# Tuning a nanobody against a Yersinia monooxygenase

The target is a putative quinol monooxygenase from Yersinia vastinensis, possibly just one domain of it. The site is a helical surface, and the binder is a nanobody of 118 residues. Nothing here is measured: every structure and outcome is computed.

Target sequence: MNFLTSMAATTLFSLSLMSAANAEPLLRIFELGIQDNQQQAFNVAGQENLTASISTEPGVLAMYAVTVKGHPEQWRFVEIYADDAAYELHRQTPHFQHYIHSTADMLQDKKLTVLANRTLVNKGGLYFNILD

Starting nanobody: QVKLEESGGGLVQAGGSLRLSCAASGSISILSYMGWFRQAPGKEREFVADIDFSPKKTYYADSVKGRFTIYRDNYKNTVYLQMNSLKPEDTAVYYCNAFASKKGEAYWGQGTQVTVSS

The predicted pose of the binder on its target:
């Protein structure tokens, strides 16, 4: 009986080069221009989305909505997510989808700024809302 | 609490029609909008349509615009999804969703299967 040298075809379990689940927080800044006659409707829709997001999504760490002083049509949203996966989950939520579809015809323009983290600190506990 | 019960799913040939129903019961006065999501095997859940209660307005995913119509019967607390010109890619489990904006809470039905054969 001759022993054949078999080269085992090693199925390399290649390390799943994980699409890096980004473990560091993700900060997004959106700049939105809103049509003049849609400001109140947009404000309501934005507040509904932000409130639902912060209260139901543990991966949403902070959300702020403001306007440029003297320019109520120029909105700025600052959003902080636990990681990229938390952001993807946020986009699938009913409240985000409703917000995007219900406000689509209100937008004049939109800009997302890609950012690199330097220092992100907060004390938590901020809640401020102008809509009554 | 709010309960949602879907009905109206089934098997249909391509080009056919189905109407889904979602009946809401319980503390329904807190609801702000209702709608539909769907999930095909191996795919992420996706938005289909929803309807705001006040003011009454409807919204659709691009993939269903012109084929699907969402509407509400206030007296029955029921939302309907009329699905026309069905395609095999519409095959999915369809989930009713309701949302209480002041509480930030979503409610889900159990799902109803829609299968579109070619």
């Amino acid at each position: 009986m001759n022993f054949l040298t078999s080269m085992a075809a090693t199925t390399l379990f290649s390390l799943s080069l994980m699409s890096a689940a980004n473990a560091e927080p993700l900060l997004r800044i959106f700049e939105l221009g809103i049509q003049d006659n849609q400001q109140q409707a947009f404000n309501v829709a934005g507040q509904e989305n932000l409130t639902a997001s912060i209260s139901t999504e543990p991966g949403v760490l902070a959300m702020y909505a403001v306007t440029v002083k003297g320019h109520p049509e120029q909105w700025r949203f600052v959003e902080i997510y636990a990681d990229d996966a938390a952001y993807e989950l946020h986009r699938q939520t009913p409240h985000f989808q409703h917000y995007i579809h219900s406000t689509a015809d209100m937008l004049q323009d939109k800009k997302l700024t890609v950012l690199a983290n330097r220092t992100l600190v907060n004390k938590g506990g901020l809640y401020f809302n102008i809509l009554d | 609490q709010v309960k949602l019960e879907e009905s109206g799913g089934g098997l249909v040939q391509a080009g056919g029609s189905l109407r889904l129903s979602c009946a809401a019961s319980g503390s329904i006065s807190i609801l702000s909008y209702m709608g539909w999501f769907r999930q095909a095997p191996g795919k992420e859940r996706e938005f289909v349509a929803d309807i705001d209660f006040s003011p009454k307005k409807t919204y659709y995913a691009d993939s269903v615009k012109g084929r699907f119509t969402i509407y509400r019967d206030n007296y029955k607390n029921t939302v309907y999804l009329q699905m026309n010109s069905l395609k095999p890619e519409d095959t999915a489990v369809y989930y009713c969703n309701a949302f209480a904006s002041k509480k930030g809470e979503a409610y889900w039905g159990q799902g109803t299967q829609v299968t579109v054969s070619s």

Numbering runs sequentially along each chain and follows no antibody scheme. One side of the target's site spans E48 to T56, the other E88 to S102. At the start, binder Y33, D50, D52 and Y59 surround target H98, while the framework lies against target Q92, P94, Q97 and H101. The binder's CDR3 loop reaches target E48, A52, P94 and H95. Each step mutates the current lead, the best design so far, and is compared with it.

## The CDR2 and CDR3 contacts

How does D50Y/S101Y change the binder's affinity for the target?

Prediction: It probably lowers it sharply. Binder D50 hydrogen-bonds to target H98, and binder S101 rests against target E48. With both tyrosines, no reliable pose emerges. Crowding is plausible, but either mutation could be responsible.

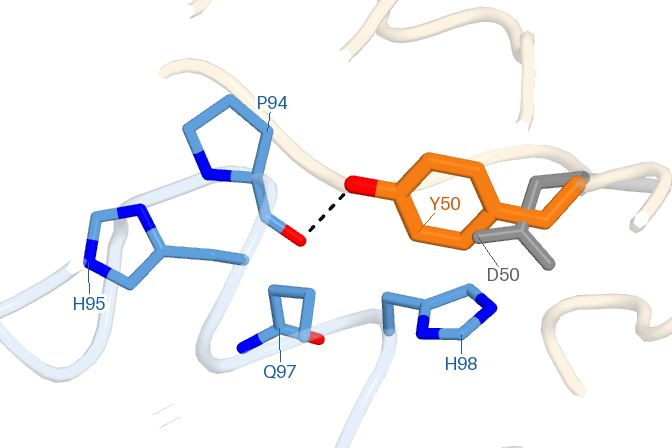
D50Y near target P94, H95, Q97 and H98, with the old side chain gray, the new one orange and target residues blue. Here and below, any dashes link polar atoms that lie close in one sampled model; the text goes by what most predictions agree on, which may be fewer bonds.

If you tried G104Y in the binder, what outcome would you anticipate?

Prediction: An improvement in binding. Glycine at this CDR3 position only grazes target A52, S55 and T56, whereas tyrosine settles against target T51, A52 and S55. These small side chains probably leave room for a larger partner. G104Y joins the lead.

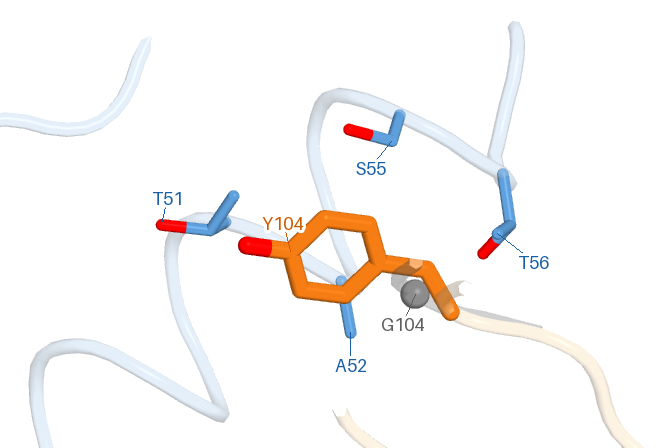
G104Y beside target T51, A52, S55 and T56.

Should the F99I/Y104G variant be considered a downgrade from the current lead?

Prediction: Yes, a downgrade. In CDR3, binder residue 99 shifts its contact from target H95 to P94, and glycine gives up the tyrosine's packing. Binder S101 also loses a hydrogen bond to target E48. Undoing the previous gain probably contributes, though the isoleucine's share is unknown.

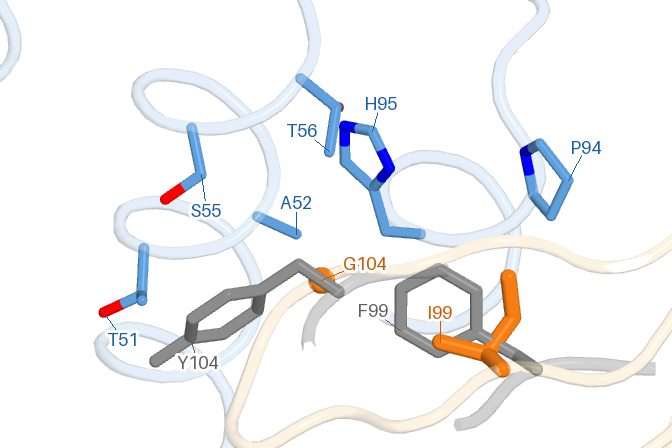
F99I and Y104G with target T51, A52, S55, T56, P94 and H95.

Is the Y104K variant worse at binding than the current lead?

Prediction: No, it is about equivalent. Lysine covers the same target residues, T51, A52 and S55, although binder S101 loses contact with target E48. Its long hydrocarbon stem apparently substitutes for the ring. The lead keeps Y104.

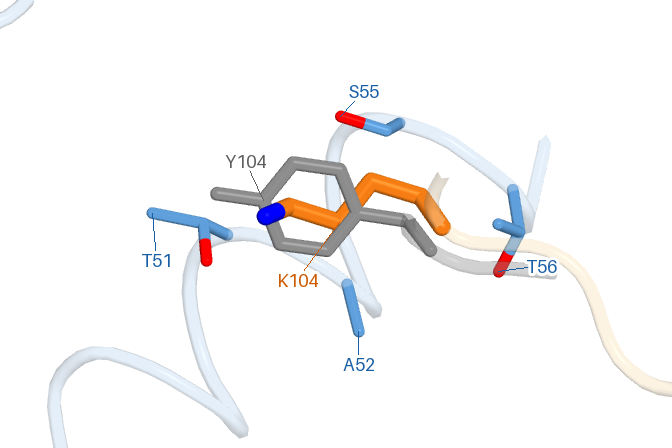
Y104K beside target T51, A52, S55 and T56.

Is the S101P variant a weaker or stronger partner for the target?

Prediction: Much weaker, it appears. Binder S101 hydrogen-bonds to target E48, and the proline variant finds no convincing pose. Y104K loses that bond at no apparent net cost, so proline's constraint on the CDR3 backbone may be the greater problem.

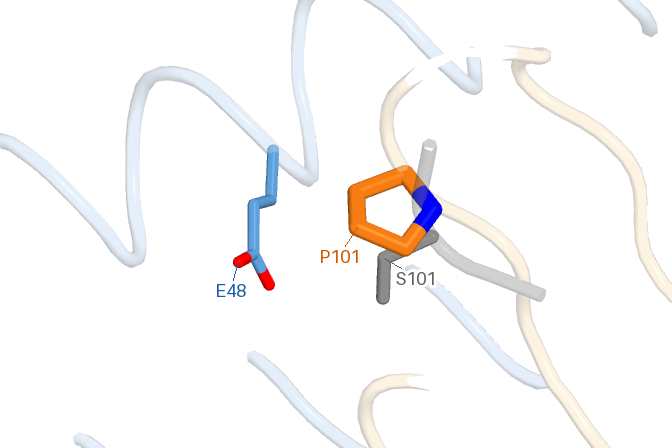
S101P next to target E48.

## Loop positions and the rim of the site

What consequence do you expect from P55A/K102P for target engagement?

Prediction: Probably stronger engagement. Neither binder position, 55 in CDR2 or 102 in CDR3, touches the target steadily before or after, and binder S101 loses its hold on target E48. The contacts do not explain the gain, which may reflect loop shape. Both mutations carry forward.

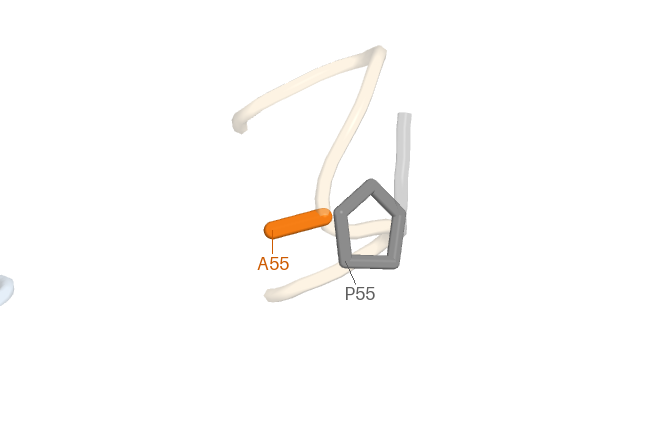
P55A, with no target residue close enough to draw.

How does Y59W/Y104E change affinity?

Prediction: It probably lowers it greatly. Binder Y59, in CDR2, lies across target H98, H101 and S102, while binder Y104 covers target T51 and A52. The variant has no dependable pose. Tryptophan could be too bulky, or glutamate poorly suited to its uncharged neighbors; the pair cannot tell us which.

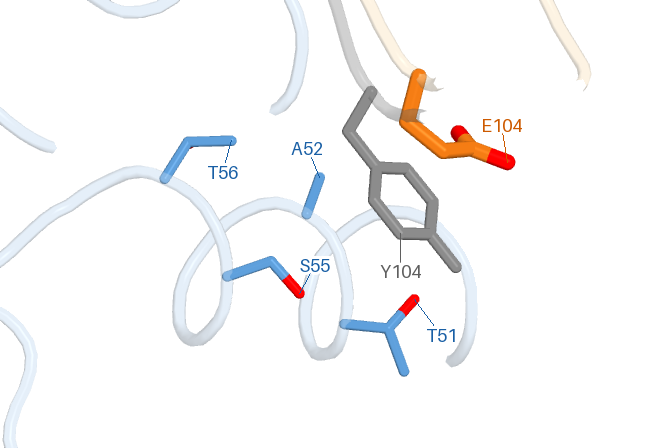
Y104E laid onto the earlier design's pose, near target T51, A52, S55 and T56.

If you tried D52Y, what would you anticipate for binding?

Prediction: A steep decline. Binder D52 is the second CDR2 aspartate that hydrogen-bonds to target H98, and with tyrosine the complex cannot be placed confidently. A compact carboxylate is a good partner for a histidine's ring NH, and a bulky phenol probably cannot reproduce that geometry.

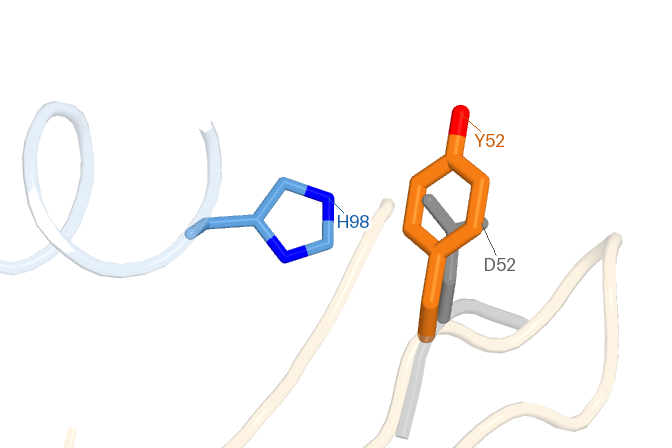
D52Y next to target H98.

Would S54D/A55P count as a downgrade from the current lead?

Prediction: Yes, it ranks lower. Neither CDR2 position makes lasting target contact in either form. However, binder D52 loses its packing against target H98, and binder E44 against target Q92. The added charge or the restored proline may shift the loop.

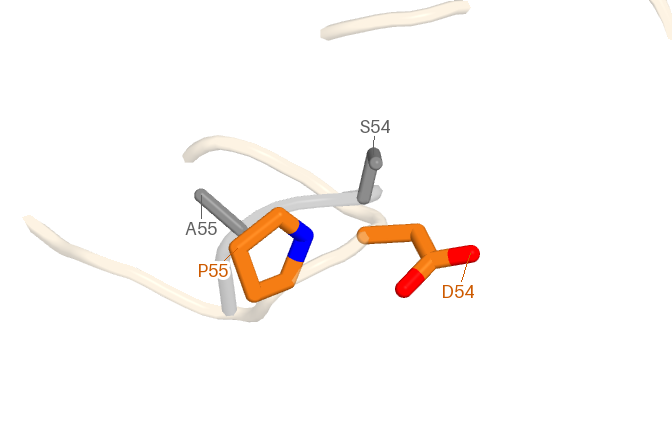
S54D and A55P, with no target residue near enough to show.

Does the Y104G variant bind worse than the current lead?

Prediction: Yes, it is worse. Glycine only brushes target A52 and T56, where tyrosine sits against T51 and A52. A new backbone hydrogen bond between binder K103 and target S55 seems not to compensate. This isolated reversal supports having a substantial side chain here.

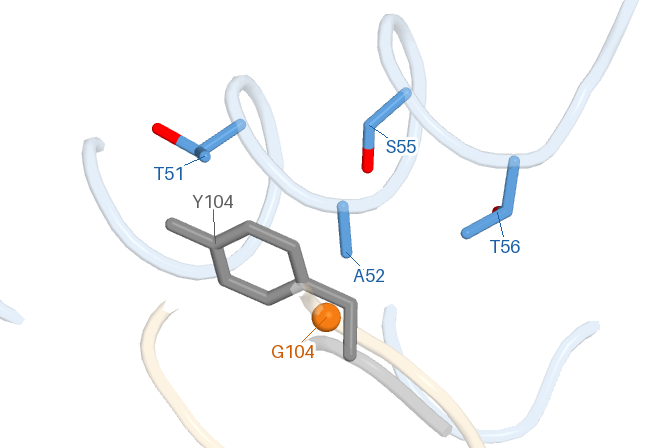
Y104G beside target T51, A52, S55 and T56.

## Around the target's histidines

Is the Y59D variant a weaker or stronger partner?

Prediction: Far weaker, it appears. Binder Y59 spans target H98, H101 and S102, and the aspartate variant yields no trustworthy pose. Although aspartates pair with target H98 from nearby positions, this one seems to need the reach and flat face of tyrosine.

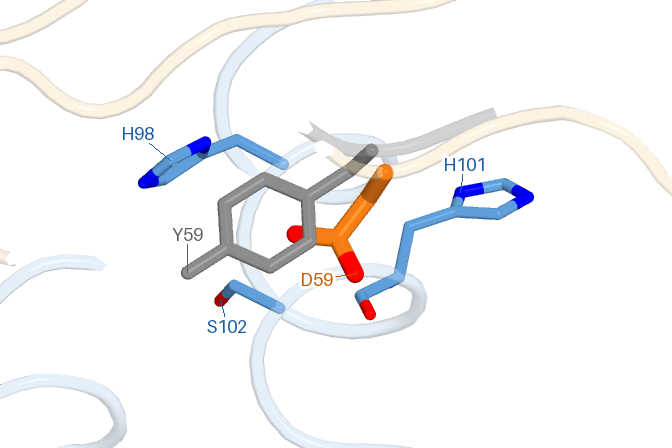
Y59D near target H98, H101 and S102.

What consequence would you predict from F99L for target engagement?

Prediction: Probably much weaker engagement. Binder F99 touches target A52 and H95, while leucine keeps only H95, and binder Y33 gains a hydrogen bond to target E48. The ring may fill this space best, but such modest contact changes do not explain the size of the drop.

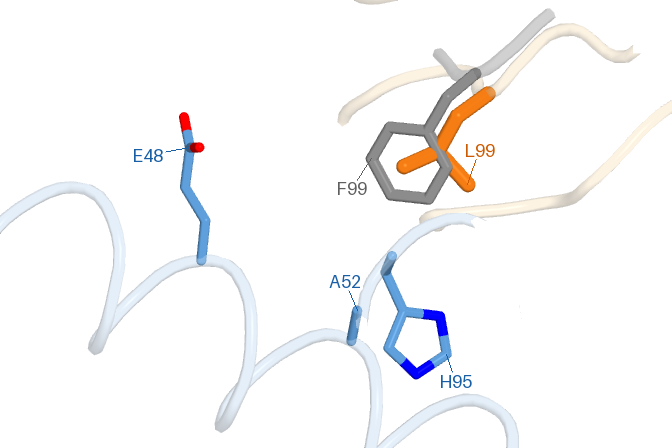
F99L among target E48, A52 and H95.

How does Y33N change affinity?

Prediction: It probably lowers it drastically. In the lead, binder Y33 of CDR1 leans on target H98 and hydrogen-bonds to the backbone of target P94. The asparagine variant has no well-defined pose. Asparagine can form hydrogen bonds too, but is probably too short to do both jobs.

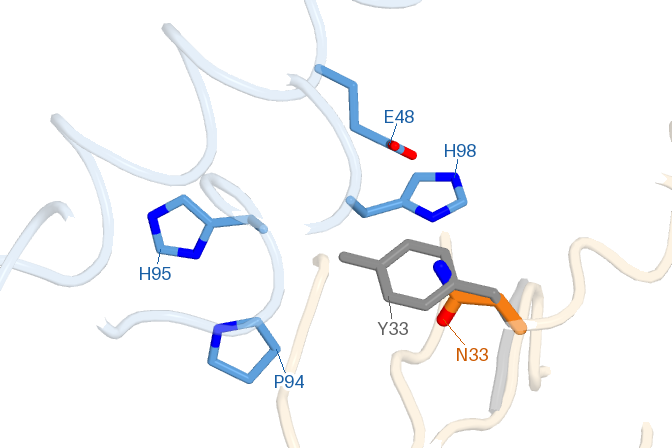
Y33N laid onto the earlier design's pose, near target E48, P94, H95 and H98.

If you tried I28V, what outcome would you anticipate?

Prediction: Essentially no change in binding. This CDR1 position has no persistent target contact as isoleucine or valine, so trimming one carbon presumably leaves the interface alone. The lead keeps I28.

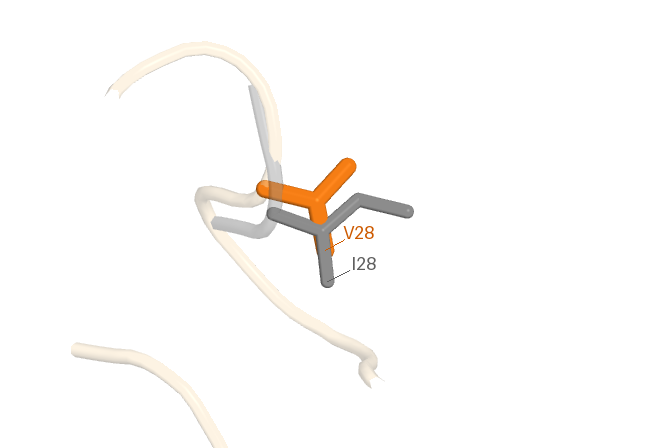
I28V, with no target residue within drawing range.

Should Y33E/Y59T be considered a downgrade?

Prediction: Yes, a severe one. Both binder tyrosines flanking target H98 are replaced, and no credible pose remains. Glutamate and threonine offer polar groups but no broad rings, which probably matters, though their separate effects are unknown.

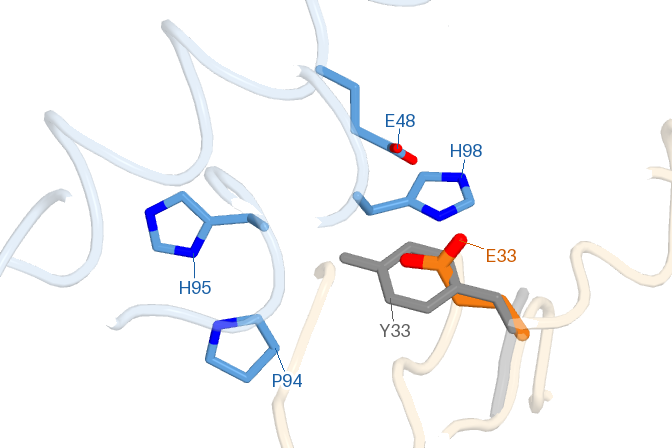
Y33E laid onto the earlier design's pose, near target E48, P94, H95 and H98.

Is the Y59Q/F99R variant worse at binding than the current lead?

Prediction: Yes, far worse. It removes the binder's ring over target H98, H101 and S102, along with the ring between target A52 and H95, and the pose becomes uncertain. Long, flexible polar side chains may be poor substitutes, but neither mutation can be blamed alone.

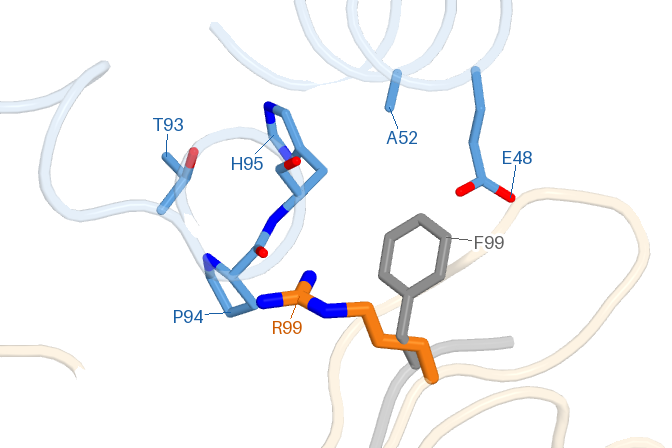
F99R laid onto the earlier design's pose, among target E48, A52, T93, P94 and H95.

Is Y33S/Y59S a weaker or stronger partner for the target?

Prediction: Considerably weaker, it appears. Serine keeps a hydroxyl at both binder positions but probably cannot reach target P94, H98 or H101 as the tyrosines do. No reliable pose is found, suggesting that hydroxyls alone are insufficient.

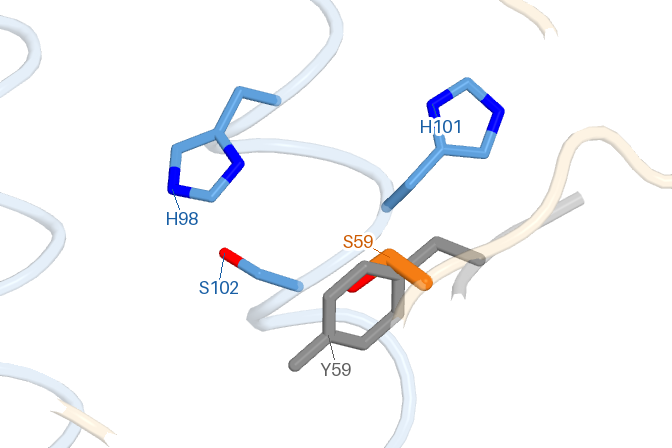
Y59S near target H98, H101 and S102.

## The surface over target P94

What consequence do you expect from N97M for target engagement?

Prediction: Probably stronger engagement. Binder residue 97, at the base of CDR3, contacts target P94 as either asparagine or methionine. Binder A106 now joins that contact, while binder E44 loses its packing against target Q92. Flexible, nonpolar methionine plausibly suits proline's hydrocarbon ring better than an amide does. N97M joins the lead.

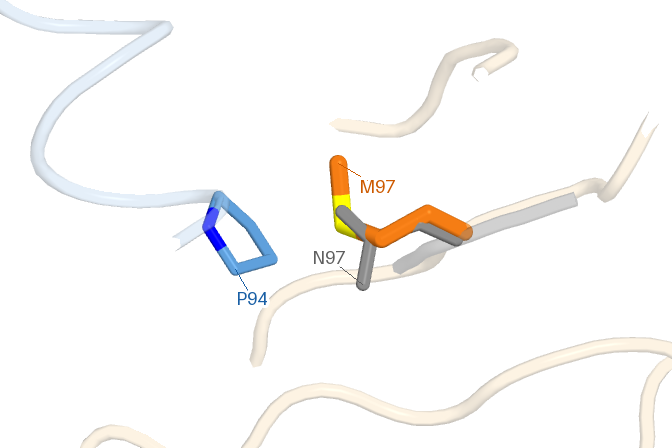
N97M against target P94.

## What the target wants

The best design carries P55A/N97M/K102P/G104Y. It is predicted to bind far better than the starting nanobody, with moderate confidence in the modelled interface.

Final nanobody: QVKLEESGGGLVQAGGSLRLSCAASGSISILSYMGWFRQAPGKEREFVADIDFSAKKTYYADSVKGRFTIYRDNYKNTVYLQMNSLKPEDTAVYYCMAFASPKYEAYWGQGTQVTVSS

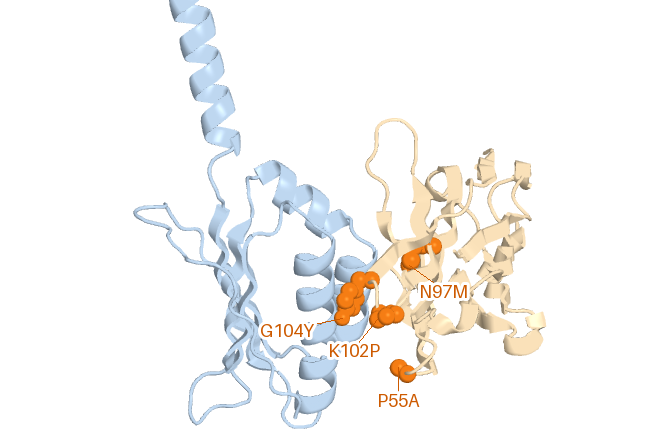
The whole final complex, target pale blue and binder pale orange, with side chains that differ from the start as orange spheres.

The predictions favor surrounding target H98 with two aspartates, binder D50 and D52, and two tyrosines, binder Y33 and Y59. D50 is changed only within a pair, so its case rests mainly on its hydrogen bond. They also favor phenylalanine at binder 99 against target H95, and methionine at binder 97 against target P94. Binder 104 needs enough side chain to cover target T51, A52 and S55, with tyrosine and lysine faring alike.

In the modelled framework, binder F37, F47 and W108 cover target P94, Q97 and H101, and binder E44 hydrogen-bonds to target Q92 despite the like charge of nearby target E88. None of these binder positions is mutated here. Outside the steady contacts, binder A55 and P102 are favored as a pair.

The predictions argue against shortening binder Y33 or Y59, and against tyrosine at binder 52, leucine at 99, proline at 101 or glycine at 104.